Biochemist: The target is a polymerase nucleotidyl transferase domain-containing protein from Thermodesulfobacteriota, with this sequence: MLKRYITELKDILIKLNPYKAILFGSSVSGDFTDESDLDLIVILEKNDMPRNFDERTHNYSWVKEFLKPLNNKVPMDIIVYTKPEWSNFMKADNSFTREVLEKGVVLI

The starting antibody Fv, numbered sequentially along each chain, is: VH: QVQLEQSGAEVKKPGSSVKVSCKASGPGFDFYVISWVRQAPGQGLEWMGRIFPLLDTINYAQKFQGRVTFTADKSTATSYMELRSLKSEDTAVYYCARVLNRAVINSIDVWGLGTTVTVSS VL: DIVMTQSPLSLPVIPGEPASISCRSSQSLLDDTGFNQLDWYLQKPGQSPQLLIYLASRRFSGVPDRFSGSGSGTDFTLTISRVEAEDVGVYYCLQNTPTFPWTFGGGTKLEIK

Computed backbone of the complex, before any changes:
């Protein structure tokens, strides 16, 4: 079930060549179903904070274009960070951050 | 509760091969990263490499490249380490171990009990 | 390969006294997002290793609070505030950066005087 998407995801991530890609949510908890999203955080090889909403949208759109063939087959929740954004995320004290840090699986 | 059960001790002749098994009991094997670590008698720990069966990705320490093969059978939740062209220097305890492989954590949190491999004439 | 150098090689201690073990790497263990990829393991006599400290300073679940880790970059320290008899064994640091291979320090044998 999950295995049919993971190989394709790996191949896409090799082309994208991010700093890191993390799988989280139901796909790593064992609760993955046909109705489940494939939840992914992509950290880009970028060392700067986006200066505005348009730059953040561009980073997201860039990654989403690579993932589009897979996203046509399975619903995906995609979060895109630069390295400083990822550092800020890791400093947050909330349940989502804890879930990602404790249970997220590194693909690349 | 994850446990790693390793195959029994082996006595081998130089030039032969050994294949050590590592069976996981407990949930979540699909996401296990298995590392292999050895320890010669009276010596320290030596990392041999790791395998992530879900993605078929393997990293071997350069010292073992060409002599070692890691495999896994997902249906039986078992990982294997095969070391070929054995020498007396390969006499050691061989551990399989689970790597947490979390967002920023790459720690080895579960260790097998080890498999003693003795290489002697 | 990243070389990990531990000191001392042998550490005899009196129960109740503090102990410190040093680990030095040949290059920085800080990853690009500020984490030190350095673990500490204890191998008690006749046992498999067990994780004590990860990310240089974080205690693993179930590890007593007398164990602490500190340091950054290339210089790291494991401190035991009050050594107990059960702490006897060999301590190893491990660098587990994304650059393979992972490498252990040579070990520090902690013994009771």
């Amino acid at each position: 079930m999950l295995k049919r998407y993971i190989t394709e995801l790996k191949d896409i991530l090799i082309k994208l060549n991010p700093y890191k890609a993390i799988l989280f949510g139901s796909s790593v908890s064992g609760d993955f179903t046909d109705e489940s999203d494939l939840d992914l955080i992509v950290i880009l090889e970028k060392n700067d904070m986006p200066r505005n909403f348009d730059e953040r949208t561009h980073n997201y759109s860039w990654v989403k274009e690579f993932l589009k063939p897979l996203n046509n087959k399975v619903p995906m929740d995609i979060i895109v960070y630069t390295k400083p954004e990822w550092s800020n995320f890791m400093k947050a004290d909330n349940s989502f951050t804890r879930e990602v840090l404790e249970k997220g699986v590194v693909l690349i | 509760q994850v446990q790693l059960e390793q195959s029994g001790a082996e006595v081998k002749k130089p030039g032969s091969s050994v294949k050590v098994s590592c069976k996981a009991s407990g949930p979540g094997f699909d996401f296990y990263v298995i590392s292999w670590v050895r320890q010669a008698p009276g010596q320290g720990l030596e990392w041999m490499g790791r395998i992530f069966p879900l993605l078929d990705t393997i990293n071997y320490a350069q010292k073992f490249q060409g002599r070692v093969t890691f495999t896994a059978d997902k249906s039986t939740a078992t990982s294997y380490m095969e070391l070929r062209s054995l020498k007396s220097e390969d006499t050691a305890v061989y551990y399989c171990a689970r790597v947490l492989n979390r967002a920023v954590i790459n720690s080895i949190d579960v260790w097998g009990l080890g498999t003693t491999v003795t290489v002697s004439s | 390969d990243i070389v990990m150098t531990q000191s001392p090689l042998s550490l005899p201690v009196i129960p109740g006294e503090p102990a410190s073990i040093s680990c030095r790497s040949s290059q920085s263990l800080l990853d690009d997002t500020g984490f030190n990829q350095l673990d500490w393991y204890l191998q008690k006599p006749g046992q498999s290793p067990q994780l004590l400290i990860y990310l240089a300073s974080r205690r693993f679940s179930g590890v007593p609070d007398r164990f602490s880790g500190s340091g950054s970059g290339t210089d790291f320290t494991l401190t035991i505030s009050r050594v107990e008899a059960e702490d006897v064994g060999v301590y190893y640091c491990l660098q587990n950066t994304p650059t393979f291979p992972w490498t252990f320090g040579g070990g520090t044998k902690l013994e009771i005087k």

Structural biologist: Every structure and effect on binding here is a prediction model's best guess, and none has been measured.

Biochemist: What does heavy R102T do?

Structural biologist: Arg102, in CDR-H3, lies against target Glu102 and Lys103 and hydrogen-bonds to the Glu102 backbone. The variant is less likely to bind, by the model, so the starting design remains the baseline. Threonine bonds to the target Leu101 backbone instead. Neighbouring heavy Ala103 loses its hold on target Lys20 and Trp86, which may explain the cost.

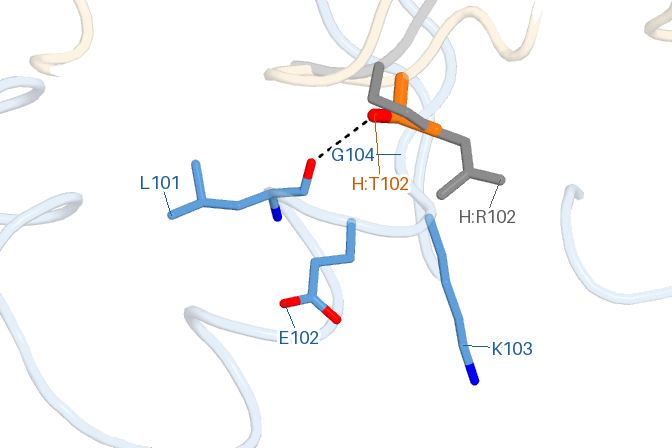
Heavy R102T near target Leu101 to Gly104, with the old side chain gray, the new one orange and target residues blue. Dashes in these pictures mark polar contacts in a single prediction; the text counts only contacts that most of the models share.

Biochemist: What about heavy L54F with light D32Q?

Structural biologist: Heavy Leu54, in CDR-H2, touches only target Ile6. Light Asp32, in CDR-L1, contacts target Tyr19 and forms a salt bridge with Lys83, but sits near the like-charged Glu45. The model rates the pair more likely to bind, and it becomes the baseline. The pose shifts, and Phe54 spreads across target Ile6, Leu9, Lys10, Leu13 and Leu107, while Gln32 makes no lasting contact. The ring plausibly covers more nonpolar surface, though either replacement could contribute.

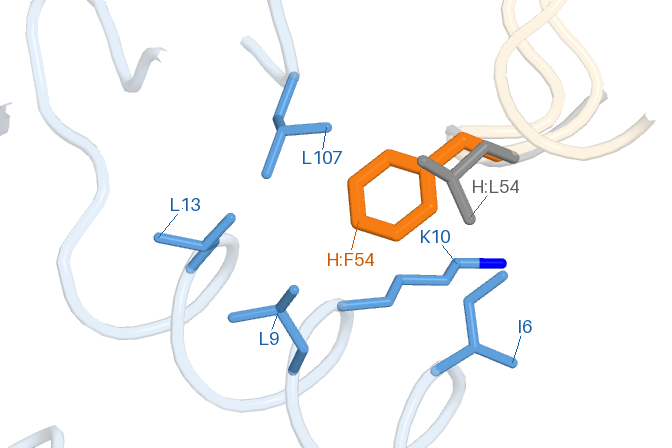
Heavy L54F near target Ile6, Leu9, Lys10, Leu13 and Leu107, with the old binder laid onto the new pose.

Biochemist: And heavy A103P?

Structural biologist: Ala103, in CDR-H3, now rests on target Leu101 and makes backbone hydrogen bonds with Leu101 and Gly104. Binding is predicted to be more likely, so proline joins the baseline. It nestles among target Ile22, Val100, Leu101, Gly104 and Val106. Proline has no backbone NH to donate, but wider packing and a stiffer loop probably outweigh that.

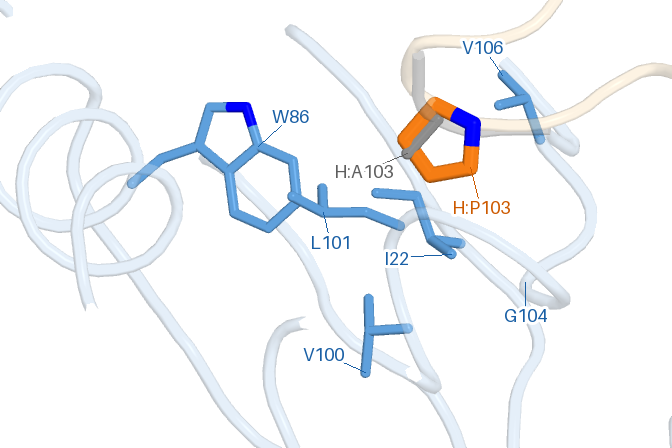
Heavy A103P among target Ile22, Trp86, Val100, Leu101, Gly104 and Val106.

Biochemist: How does heavy D30V fare?

Structural biologist: Asp30, in CDR-H1, leans on target Ile6. The modelled chance of binding is about the same, and aspartate stays. Valine touches the same residue, so extra hydrophobicity seems to buy nothing here.

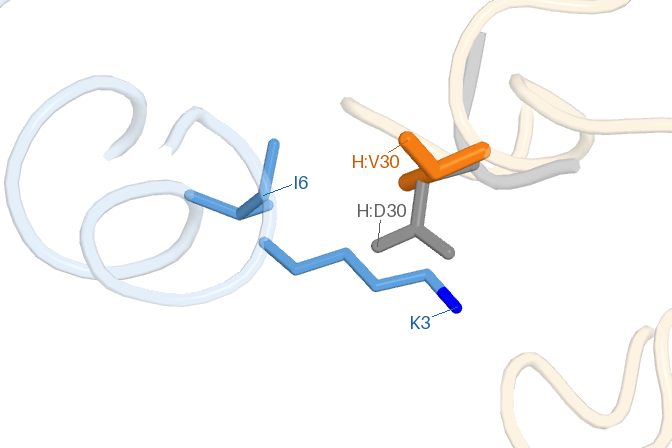
Heavy D30V beside target Lys3 and Ile6.

Biochemist: What happens with heavy G28R/F52W?

Structural biologist: Gly28, in CDR-H1, grazes target Phe32, and Phe52, in CDR-H2, rests on Leu107. This variant is far less likely to bind, by the model, and is dropped. Arg28 only skims target Leu2 and Ser27 to Gly30. Trp52 adds target Val106, but heavy Asp30 loses Ile6 and heavy Phe54 loses Leu13. Either bulkier residue might disturb the fit.

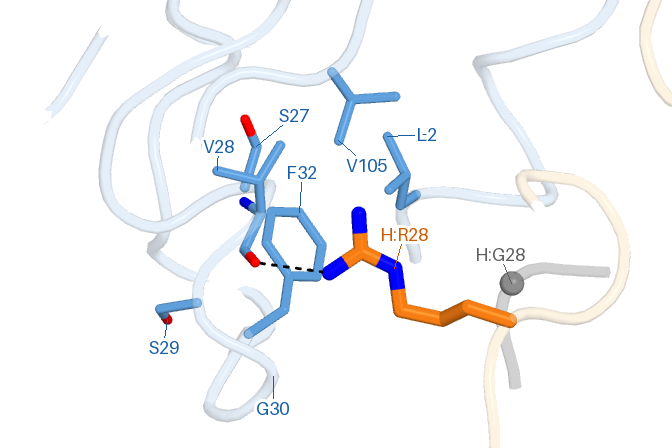
Heavy G28R near target Leu2, Ser27 to Gly30, Phe32 and Val105.

Biochemist: And heavy F31V/R102N?

Structural biologist: Phe31, in CDR-H1, contacts target Leu2, Ile6, Phe32, Val105 and Leu107, while Arg102 meets Glu102 and Lys103. The model makes binding much less likely, so both are retained. Val31 reaches only target Val105 and Leu107. Asn102 keeps the bond to the Glu102 backbone but gives up the packing. Both probably cover too little surface, and their shares cannot be separated.

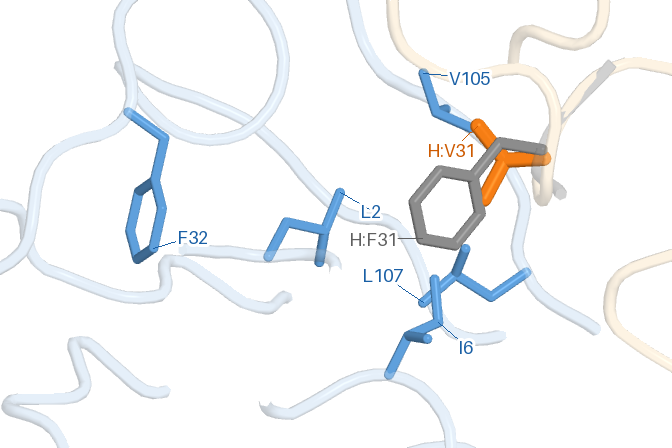
Heavy F31V with target Leu2, Ile6, Phe32, Val105 and Leu107.

Biochemist: What comes of heavy F52L/I105L?

Structural biologist: Phe52 sits on target Leu107, and Ile105, in CDR-H3, on Glu102. With two leucines, the design is predicted to be less likely to bind, and the baseline holds. Leu52 merely brushes target Val106 and Leu107, and Leu105 has no consistent partner. Shape seems to matter as well as hydrophobicity, at one or both sites.

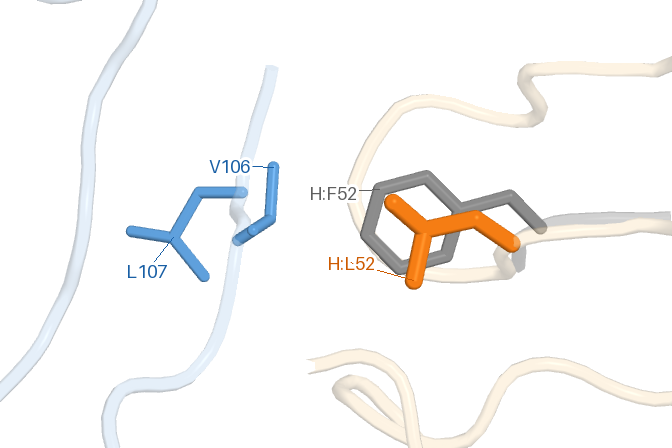
Heavy F52L beside target Val106 and Leu107.

Biochemist: What does heavy F54V do?

Structural biologist: Phe54 bridges the target's Ile6 to Leu13 helix and strand residue Leu107. By the model, the variant is far less likely to bind, so phenylalanine stays. Valine hardly reaches target Ile6, and although heavy Leu55 picks up Lys10 and Leu107, that does not compensate. This patch appears to need a large side chain.

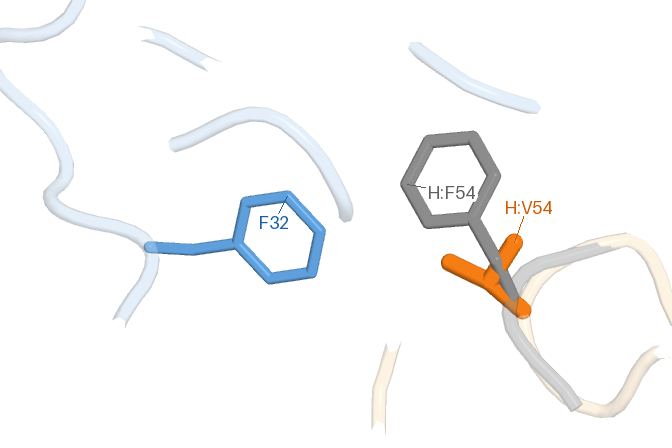
Heavy F54V with target Phe32 drawn, and the old binder laid onto the new pose.

Biochemist: How about heavy N101Y?

Structural biologist: Asn101, in CDR-H3, touches target Val106 and bonds to its backbone through both main chain and side chain. Tyrosine leaves the design less likely to bind in the prediction and is not kept. It still contacts Val106, but both bonds vanish. An exposed strand edge probably suits a small polar partner better than a ring.

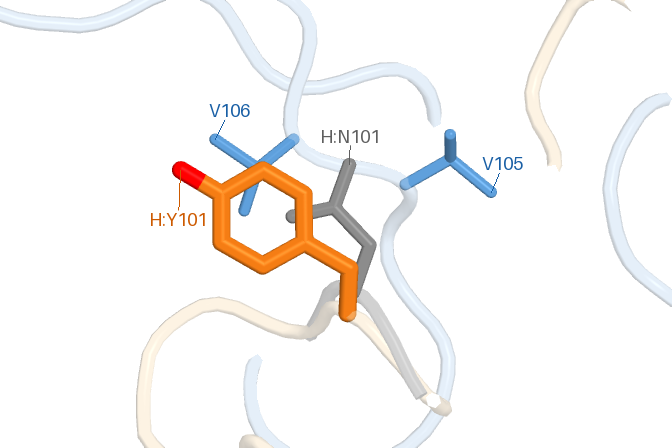
Heavy N101Y beside target Val105 and Val106.

Biochemist: And heavy F31R?

Structural biologist: Phe31 sits in the nonpolar cluster of target Leu2, Ile6, Phe32, Val105 and Leu107. Modelled binding becomes far less likely, and the baseline is unchanged. The pose moves, and arginine bonds to the backbone of target Val28 and Gly30 instead. Those polar contacts seem a poor trade for burying a ring.

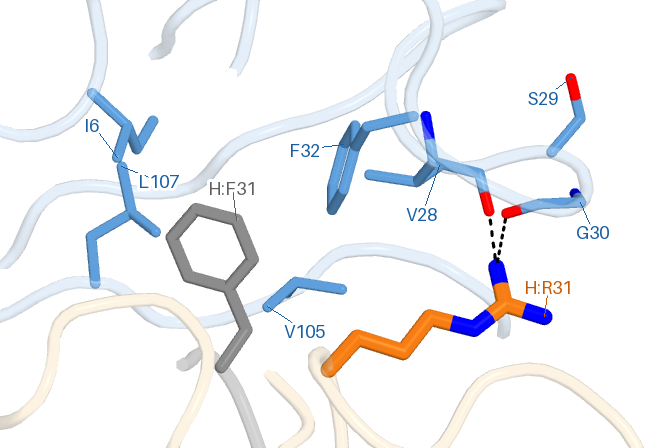
Heavy F31R near target Ile6, Val28 to Gly30, Phe32, Val105 and Leu107.

Biochemist: What does heavy R102T do on the present baseline?

Structural biologist: Arg102 again lies against target Glu102 and Lys103, bonding to the Glu102 backbone. Here the variant is more likely to bind, by the model, and becomes the baseline. As before, threonine keeps the packing and bonds to the target Leu101 backbone, but now no other contacts are lost. The shifted pose or adjacent heavy Pro103 may explain the reversal.

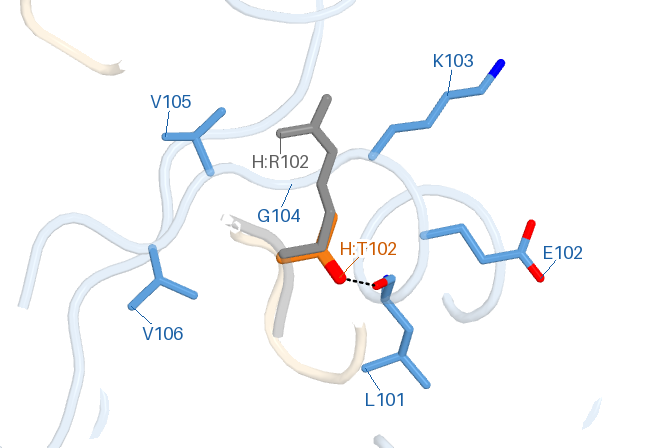
Heavy R102T alongside target Leu101 to Val106.

Biochemist: What about heavy T102N?

Structural biologist: Thr102 holds the target Leu101 backbone and touches Glu102 and Lys103. The model finds this variant much less likely to bind, so threonine remains. Asparagine still meets target Glu102, but loses Lys103 and bonds to the Gly104 backbone instead. Threonine's branched shape and hydroxyl probably fit this helix end better.

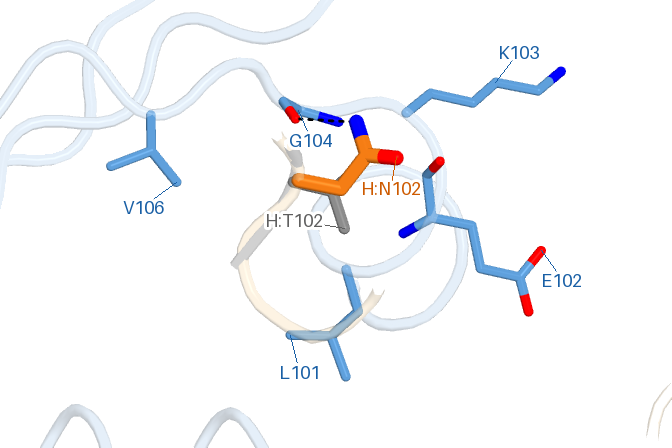
Heavy T102N near target Leu101 to Gly104 and Val106.

Biochemist: And heavy D30S?

Structural biologist: In this baseline, Asp30 touches target Ile6 and forms a salt bridge with Lys3. Binding is predicted to be about as likely as before, and aspartate is kept. Serine retains Ile6 without the bridge, while heavy Phe31 loses target Val105. The charge looks dispensable.

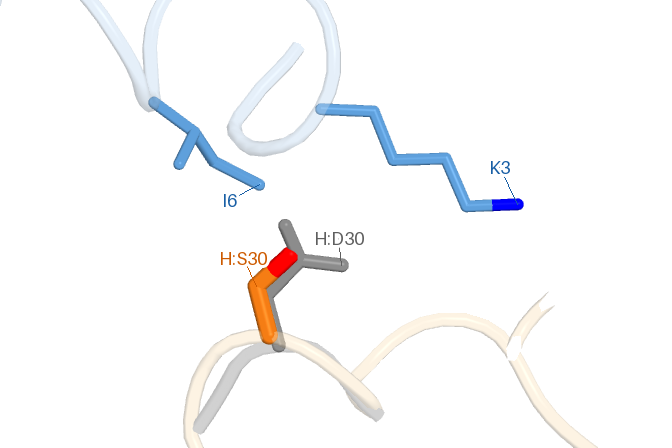
Heavy D30S beside target Lys3 and Ile6.

Biochemist: How does heavy F54N/L55S fare?

Structural biologist: Phe54 covers the patch around target Leu9 and Leu107, and its neighbour Leu55 rests on Ile108. The pair is far less likely to bind, by the model, and is discarded. Asn54 makes just a backbone bond with target Lys10, and Ser55 skims Lys10, Leu107 and Ile108. Lost nonpolar packing is the likely cause, consistent with F54V, though Leu55's share is unknown.

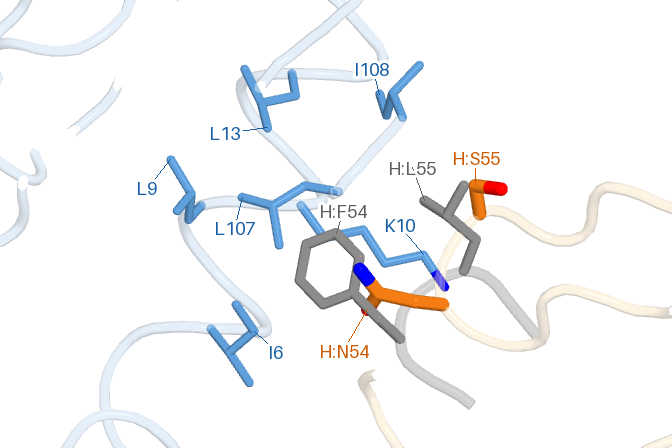
Heavy F54N/L55S near target Ile6, Leu9, Lys10, Leu13, Leu107 and Ile108.

Biochemist: What does heavy D56E do?

Structural biologist: Asp56, in CDR-H2, forms a salt bridge with target Lys10. The model sees essentially no change in the likelihood of binding, so the baseline stands. Glutamate makes the same bridge, and the flexible lysine presumably accommodates either length.

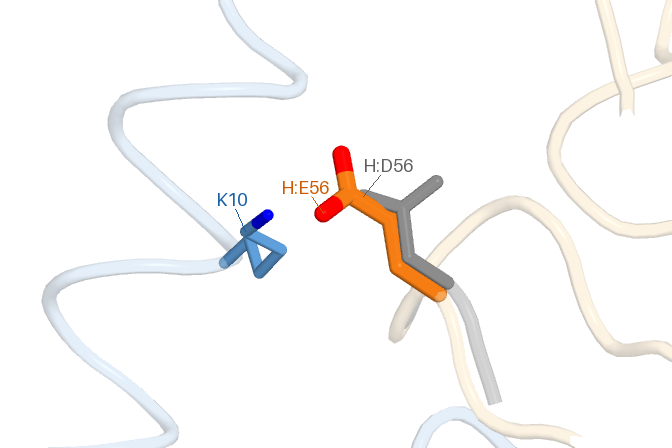
Heavy D56E beside target Lys10.

Biochemist: Which design comes out best overall?

Structural biologist: The one carrying heavy L54F/R102T/A103P and light D32Q. By the model, it is far more likely to bind than the start, and its interface is confidently predicted. Its sequence is: VH: QVQLEQSGAEVKKPGSSVKVSCKASGPGFDFYVISWVRQAPGQGLEWMGRIFPFLDTINYAQKFQGRVTFTADKSTATSYMELRSLKSEDTAVYYCARVLNTPVINSIDVWGLGTTVTVSS VL: DIVMTQSPLSLPVIPGEPASISCRSSQSLLDQTGFNQLDWYLQKPGQSPQLLIYLASRRFSGVPDRFSGSGSGTDFTLTISRVEAEDVGVYYCLQNTPTFPWTFGGGTKLEIK

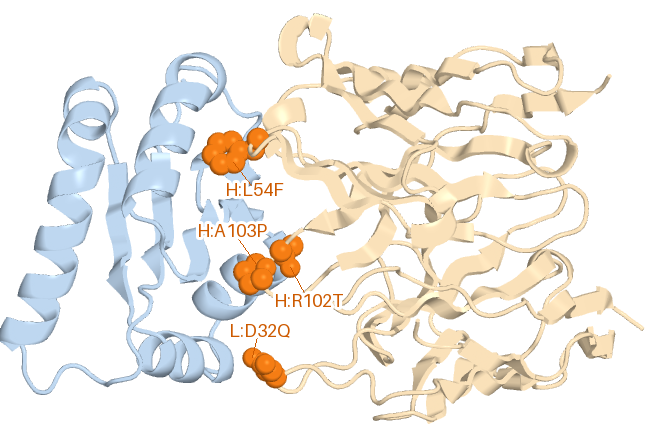
The whole final complex, with the target pale blue, the binder pale orange and side chains that differ from the start as orange spheres.

Biochemist: What does this target want from a binder?

Structural biologist: The predictions favor large nonpolar side chains where the target's N-terminal helix meets its C-terminal strand. Phenylalanine at heavy 31 covers target Leu2, Ile6 and Phe32, another at heavy 54 covers Leu9 and Leu13, and both reach Leu107. Heavy Phe52 also meets Leu107, though its role is not isolated.

In CDR-H3, they favor asparagine at heavy 101 for the target Val106 backbone, proline at 103 for the hollow by target Ile22 and Val100, and, with that proline and pose in place, threonine at 102 for the target Leu101 backbone. Heavy 30 is tolerant, and heavy 56 accepts either acid.

They argue against small or polar residues at heavy 54, arginine at 31, tyrosine at 101 and asparagine at 102, and against assuming that a replacement behaves alike in every background.